# Reading a minibinder's interface with TusB

The binder covers a surface of TusB where a largely hydrophobic helix face lies beside the edge of a β-strand, with polar loops at the margins. This target is a sulfurtransferase complex subunit from unclassified Candidatus Rokubacteria.

Target sequence: MTTVLHLYKGGDAGLALAAIERARAAGDQVRVALLHGATLSMLPAGVRVQRVPEDLTWEALLEQIFASDQVVTW

The 83-residue minibinder meets it with helices 1 and 3, a short strand and the flanking loops.

Starting binder: SRQSIKLALQIMIELNKLLIKRAGGKQTPAVKAAEKAVKEGEEALENDSPDIHEIAVEAGQAFAALLNEETGRPIRTIFPDLQ

Predicted complex (target, then binder):
């Protein structure tokens, strides 16, 4: 099982959502971290979304990065 | 776009700083590259450098190298805005 972490700070939301949906449909474990108040609407059901630093500390985010197979930054 | 590159660089600066702190004062080539990337990245943002795209690419490369050194795992990092 592939674990993919998406970090989002306000890049191209359409491209980010398409990549997230593709990873979820492929059976990957997908997590999304929203950085410094960024938002993504229209996220698929079952995708875990956490806000940095409101829900995860920066240090806890780093631990999730260490545990991931891929990290995609938007 | 230039704004997307600046955002990517800001993220790379933050992540490199966390990895440098975790290295605990080691001065390996990967740590030194990350320290240089942070310094140059912060200067580029402050000065709105015309080289900011190249600086952001280098910061991402430094992050990937230090991440690999710290974990020993082949974690793939992807920065679409730097393409």
């Amino acid at each position: 099982m592939t674990t993919v972490l998406h970090l989002y700070k306000g890049g191209d939301a359409g491209l980010a959502l398409a990549a997230i949906e593709r990873a979820r449909a492929a059976g990957d474990q997908v997590r999304v971290a929203l950085l410094h108040g960024a938002t993504l609407s229209m996220l698929p059901a079952g995708v875990r979304v956490q806000r940095v630093p409101e829900d995860l500390t920066w240090e806890a985010l780093l631990e999730q990065i260490f545990a991931s197979d891929q990290v995609v930054t938007w | 776009s230039r704004q997307s590159i600046k955002l990517a660089l800001q993220i790379m600066i933050e992540l490199n700083k966390l990895l440098i702190k975790r290295a605990g004062g080691k001065q390996t080539p990967a740590v030194k590259a990350a320290e240089k990337a942070v310094k140059e990245g912060e200067e580029a943002l402050e000065n709105d450098s015309p080289d900011i795209h190249e600086i952001a690419v280098e910061a991402g490369q430094a992050f990937a190298a230090l991440l690999n050194e710290e974990t020993g795992r082949p974690i793939r990092t992807i920065f679409p805005d730097l393409q």

All structures and binding outcomes here are computed rather than measured. Each step mutates the incumbent, meaning the best binder so far, and is compared with it.

## The target's helix and neighboring loops

Step 1. Binder Leu7 rests against target Lys9, while binder Arg73 hydrogen-bonds to the backbone of target Phe66 and Ser68 and forms a salt bridge with Asp69. Do L7D and R73L improve the binder?

Result: It appears not; predicted binding is far worse. No reliable complex emerges, and the effects of the two mutations cannot be separated.

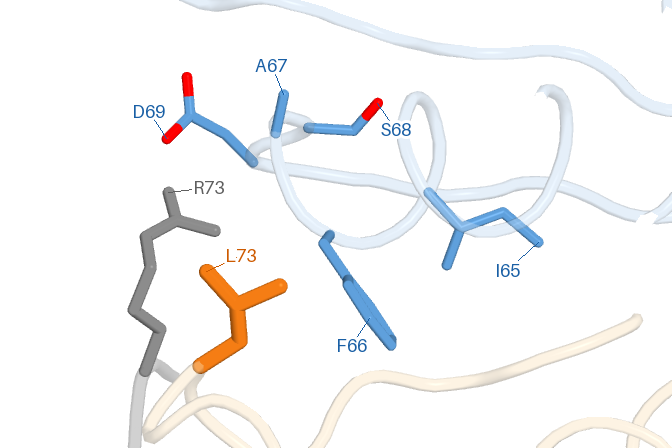
R73L, overlaid on the earlier pose near target Phe66, Ser68 and Asp69, with the old side chain gray, the new one orange and target residues blue. The close-ups each come from a single predicted structure, whose polar contacts are dashed; some don't hold up in repeat predictions, and the text doesn't count them.

Step 2. Binder Leu19 contacts target Leu62 and Phe66, and binder Asp81 grazes target Gly11 and Trp74. Claim: L19W with D81V makes a better binder. Agree or disagree?

Result: Disagree; it is predicted to bind far worse, and its placement is uncertain. Tryptophan may crowd the target helix, though D81V could also contribute.

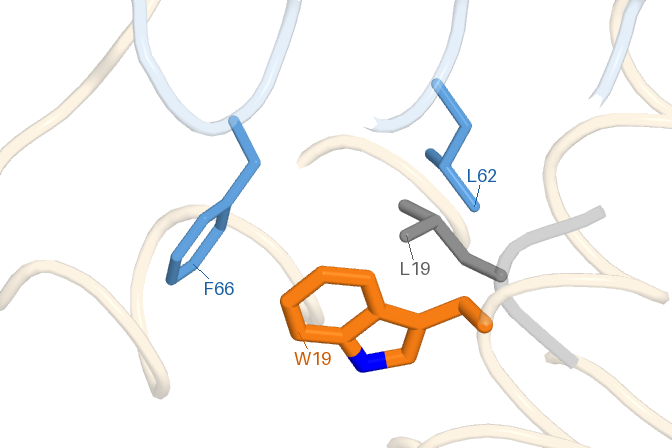
L19W beside target Leu62 and Phe66.

Step 3. Binder Arg76 makes backbone hydrogen bonds with target Asp69 and Val71. How does R76I compare with the incumbent in affinity?

Result: It falls short in the prediction. Ile76 leans on target Val71 and some contacts form elsewhere, but binder Ile78 loses its backbone bond to that valine, and binder Ile75 leaves target Phe66. The strand may sit less well.

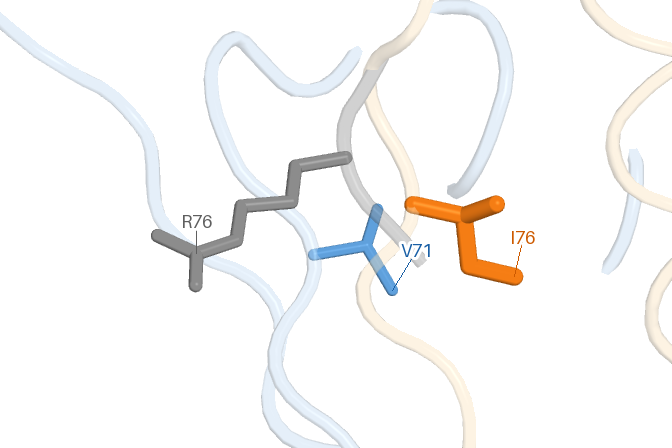
R76I near target Val71, with the old binder overlaid on the new pose.

Step 4. Binder Phe63 only brushes target Ile65, and binder Ile75 lies against target Phe66. Is the binder improved by F63V and I75K?

Result: It appears not; modelled binding worsens greatly, with no dependable pose. A charge beside the hydrophobic patch, a smaller side chain in helix 3, or both could be responsible.

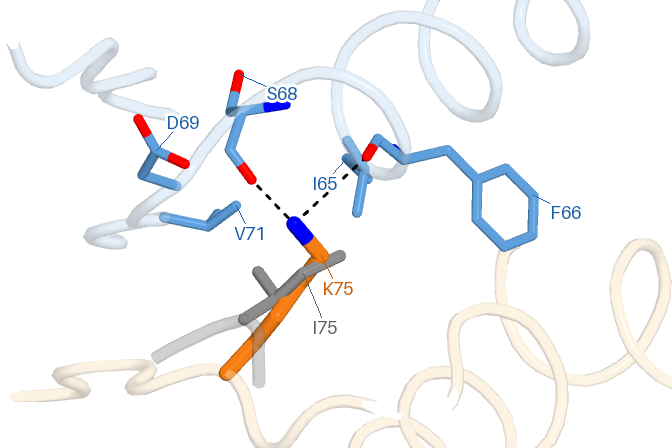
I75K near target Ile65, Phe66 and Val71.

Step 5. Binder Arg73 bonds to target Phe66, Ser68 and Asp69. Claim: R73P alone beats the incumbent. Agree or disagree?

Result: Disagree; computed binding is far weaker. Proline finds no lasting target contact. It has neither a charge nor a hydrogen-bond donor, which probably explains the loss.

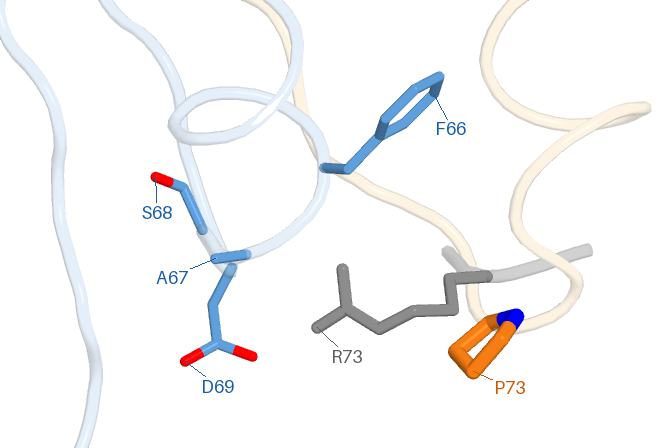
R73P beside target Phe66, Ser68 and Asp69.

Step 6. R73F replaces the same arginine, with its polar bonds, by an aromatic residue. How does its affinity compare?

Result: It is predicted to fall far short. Phe73 makes no stable contact, and binder Arg76 loses its backbone bond to target Asp69. Bulk apparently cannot replace arginine's polar chemistry.

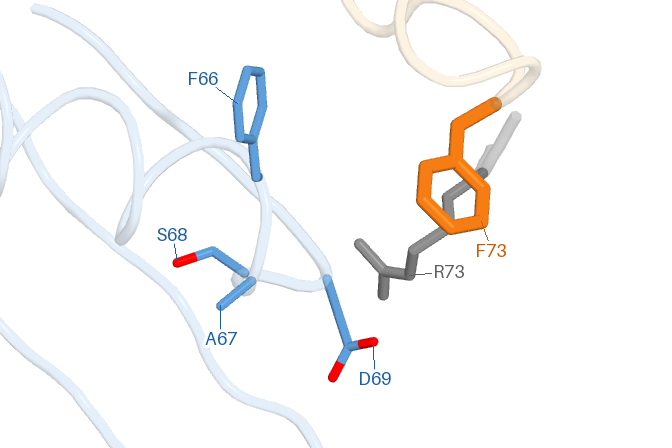
R73F beside target Phe66, Ser68 and Asp69.

## The binder's strand and first helix

Step 7. Binder Thr77, in the strand, hardly reaches target Val71. Does T77V improve the binder?

Result: It appears so; predicted binding improves, and T77V is carried forward. Val77 touches the target just as lightly, so contacts do not explain the gain. Valine may help stabilize the strand.

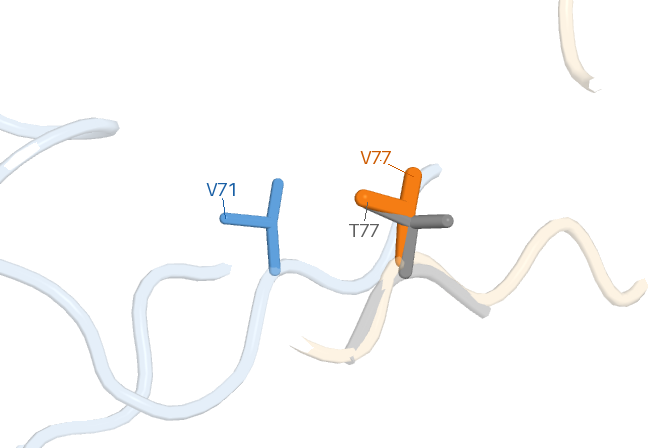
T77V next to target Val71.

Step 8. Binder Ile11 sits against target Lys9 and Leu35. Claim: I11T makes a better binder. Agree or disagree?

Result: Agree; it is expected to bind better, and I11T joins the incumbent. Thr11 contacts target Leu35 and Trp58 and hydrogen-bonds to His36. Binder Asp81 also gains hydrogen bonds to target Thr73. A small hydroxyl-bearing side chain seems to suit this partly polar margin.

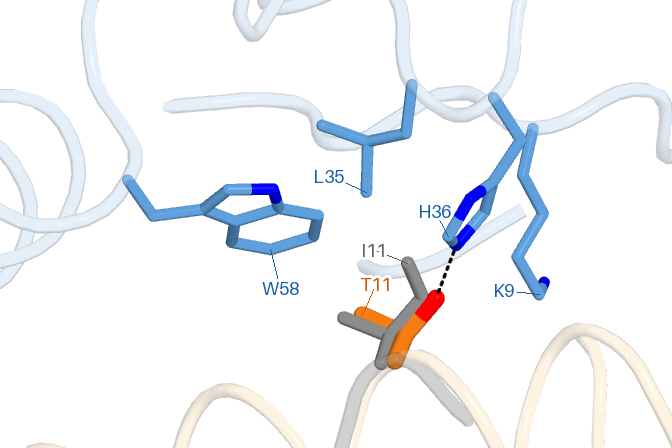
I11T among target Lys9, Leu35, His36 and Trp58.

Step 9. Binder Ile78 packs against target Gln70 and Val72, and its backbone pairs with target Val71 and Thr73. How does I78T compare with the incumbent?

Result: Their predicted affinities match closely, and Ile78 stays. Threonine loses the packing but keeps the backbone bonds, which may matter more here.

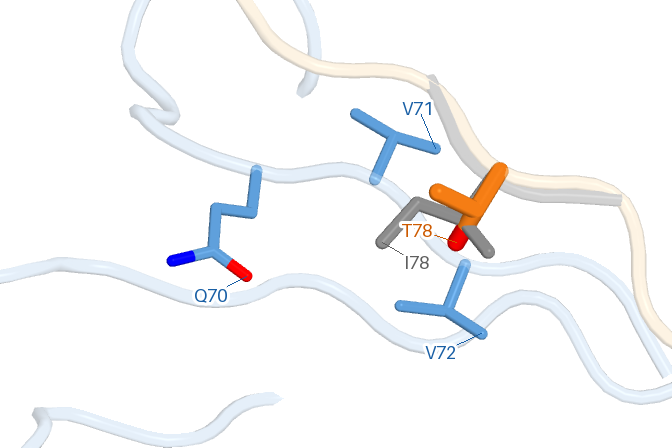
I78T across from target Gln70, Val71 and Val72.

## The rim of the helical contact

Step 10. Binder Arg22 forms a salt bridge with target Glu63 and touches Phe66. Is R22K an improvement?

Result: It appears not; computed binding is about the same, so Arg22 remains. Lysine preserves both contacts and adds target Leu62, suggesting that either long, positive side chain serves.

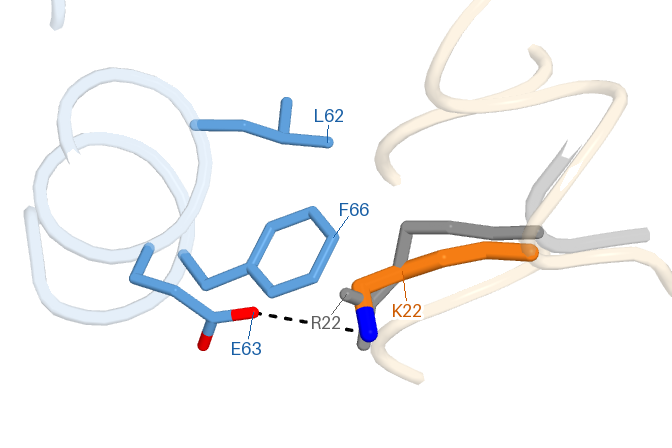
R22K near target Leu62, Glu63 and Phe66.

Step 11. Binder Glu70 skims target Phe66. Claim: E70F binds better than the incumbent. Agree or disagree?

Result: Disagree; it binds worse in the model. The new ring settles on target Phe66, and binder Arg22 gains a salt bridge with target Glu59. These added contacts leave the decline unexplained.

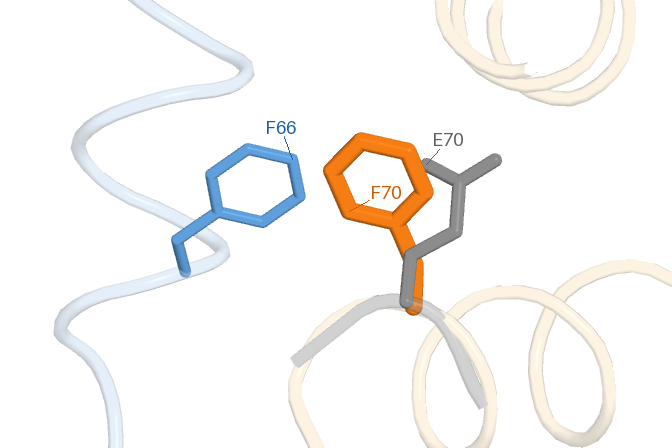
E70F beside target Phe66.

## Along helix 1 and the binder's loops

Step 12. Binder Leu7 now contacts target Lys9 and His36. Where does L7Y stand against the incumbent?

Result: It is about level in predicted affinity and is not kept. Tyrosine touches the same residues, so its ring and hydroxyl seem to add little.

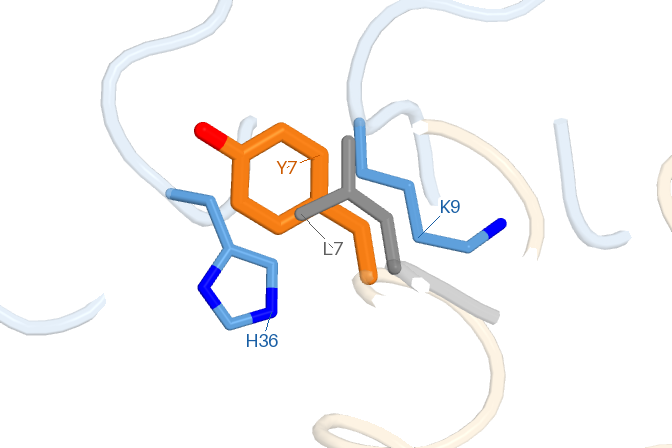
L7Y near target Lys9 and His36.

Step 13. Binder Ala8 makes only glancing contact with target Lys9. Does A8R improve the binder?

Result: It appears not; expected binding drops sharply. Arg8 bonds to the backbone of target Thr73 and lies against Trp74, while binder Asp81 loses its hydrogen bonds and packing with that threonine. The long side chain may displace a more useful partner.

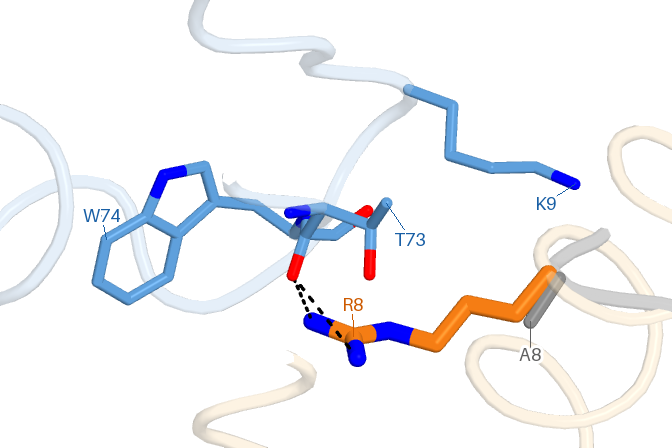
A8R among target Lys9, Thr73 and Trp74.

Step 14. Binder Ala8 grazes target Lys9, and binder Leu19 covers target Leu62 and Phe66. Claim: A8Q with L19V is better. Agree or disagree?

Result: Disagree; predicted binding is worse. Gln8 engages target Thr73 and Trp74, and binder Asp81 again loses its backbone bond. Val19 scarcely reaches target Leu62. Competition at the strand and lost helix packing are both plausible causes.

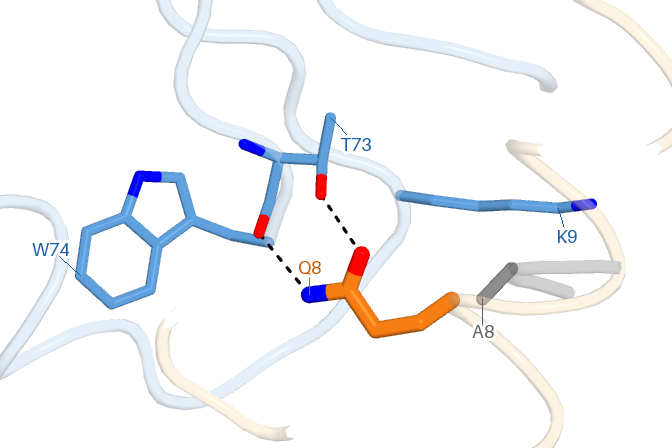
A8Q among target Lys9, Thr73 and Trp74.

Step 15. L19Y and R73I replace that same leucine and the arginine bonded to target Phe66, Ser68 and Asp69. How does this variant compare?

Result: It falls far below the incumbent in computed affinity, with no trustworthy pose. Steps 5 and 6 suggest that losing the arginine could suffice, so tyrosine's own effect is unknown.

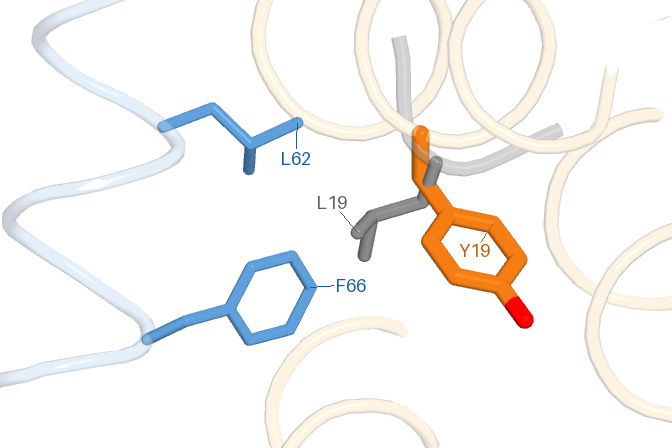
L19Y beside target Leu62 and Phe66.

## Around the target's aromatic residues

Step 16. Binder Glu14 lies on target Trp58, and binder Thr71 on target Phe66. Is the binder improved by E14R and T71A?

Result: It appears so; modelled binding improves, and both are carried forward. Each position keeps its partner. Binder Glu70 now rests on target Phe66, while binder Thr11 leaves target Leu35. Arginine may favor the tryptophan ring, or alanine may let helix 3 settle closer, but neither mutation is tested alone.

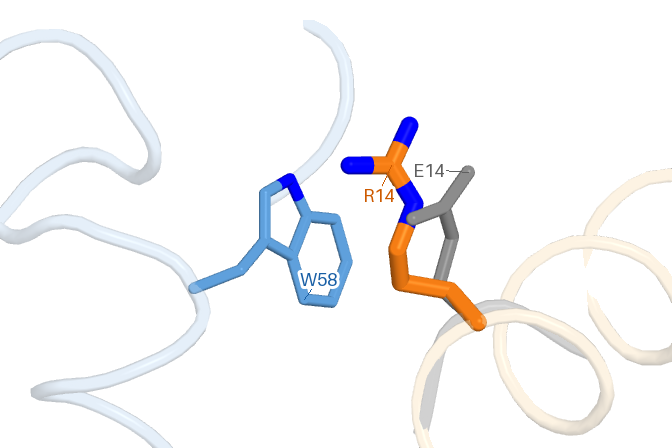
E14R next to target Trp58.

Step 17. Binder Arg22 pairs with target Glu63 and touches Phe66. Binder Asp81 now pairs with target Lys9, hydrogen-bonds to Thr73 and touches Trp74. Claim: R22E with D81A beats the incumbent. Agree or disagree?

Result: Disagree; it is predicted to bind worse. Glu22 retains only target Phe66, and Ala81 only target Trp74. The lost salt bridges and hydrogen bonds probably matter, though each mutation's share is unclear.

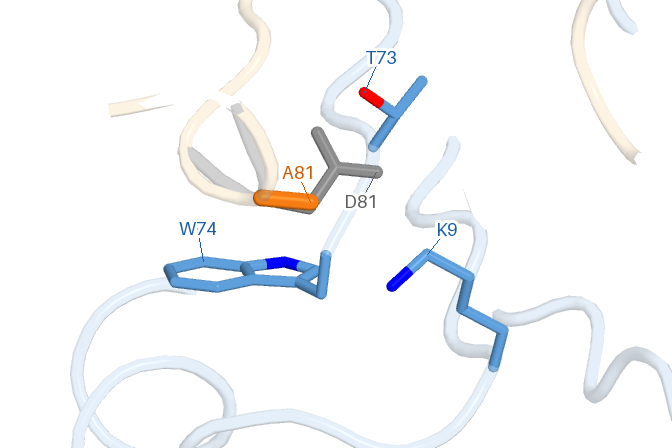
D81A near target Lys9, Thr73 and Trp74.

Step 18. Binder Arg14 contacts target Trp58, and binder Glu70 contacts target Phe66. How does R14M with E70L compare in affinity?

Result: It closely matches the incumbent in the prediction and is not adopted. Both contacts persist, hinting that position 14 need not be positive, although the two mutations could offset each other.

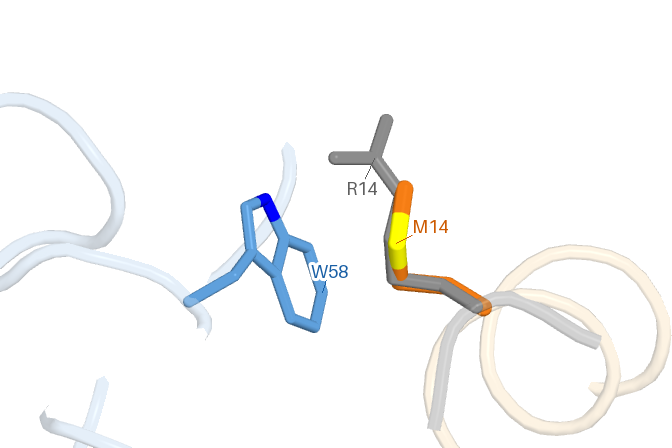
R14M next to target Trp58.

## The whole interface

The best design, from step 16, carries I11T, E14R, T71A and T77V. It is predicted to bind far better than the start, and its interface is modelled with confidence.

Final binder: SRQSIKLALQTMIRLNKLLIKRAGGKQTPAVKAAEKAVKEGEEALENDSPDIHEIAVEAGQAFAALLNEEAGRPIRVIFPDLQ

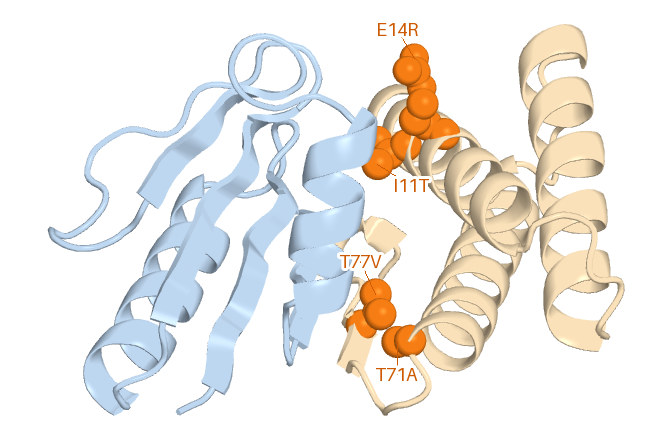
The final complex, with the target pale blue, the binder pale orange and side chains that differ from the start as orange spheres.

The predictions favor hydrophobic cover for the target helix. Binder Leu15, Leu18, Leu19, Phe63, Leu67 and Ile75 spread over target Trp58, Leu62, Ile65 and Phe66. Alongside, binder positions 76 and 78 pair with the target's backbone. Arginine is preferred to isoleucine at 76 and valine to threonine at 77, while 78 accepts isoleucine or threonine.

Around that center, they favor matched polar partners. The clearest is binder Arg73, which caps the end of the target helix and pairs with target Asp69. Binder Thr11 offers a hydroxyl to target His36, arginine or lysine at binder position 22 meets target Glu63, and binder Asp81 links target Lys9 and Thr73. Binder Arg14 and Ala71 are favored as a pair.

The predictions argue against replacing binder Arg73, lengthening Ala8 or putting phenylalanine at position 70. Less certainly, because the evidence comes from paired mutations, they also discourage resizing binder Leu19, adding charge at 7 or 75, and breaking the salt bridges at 22 and 81.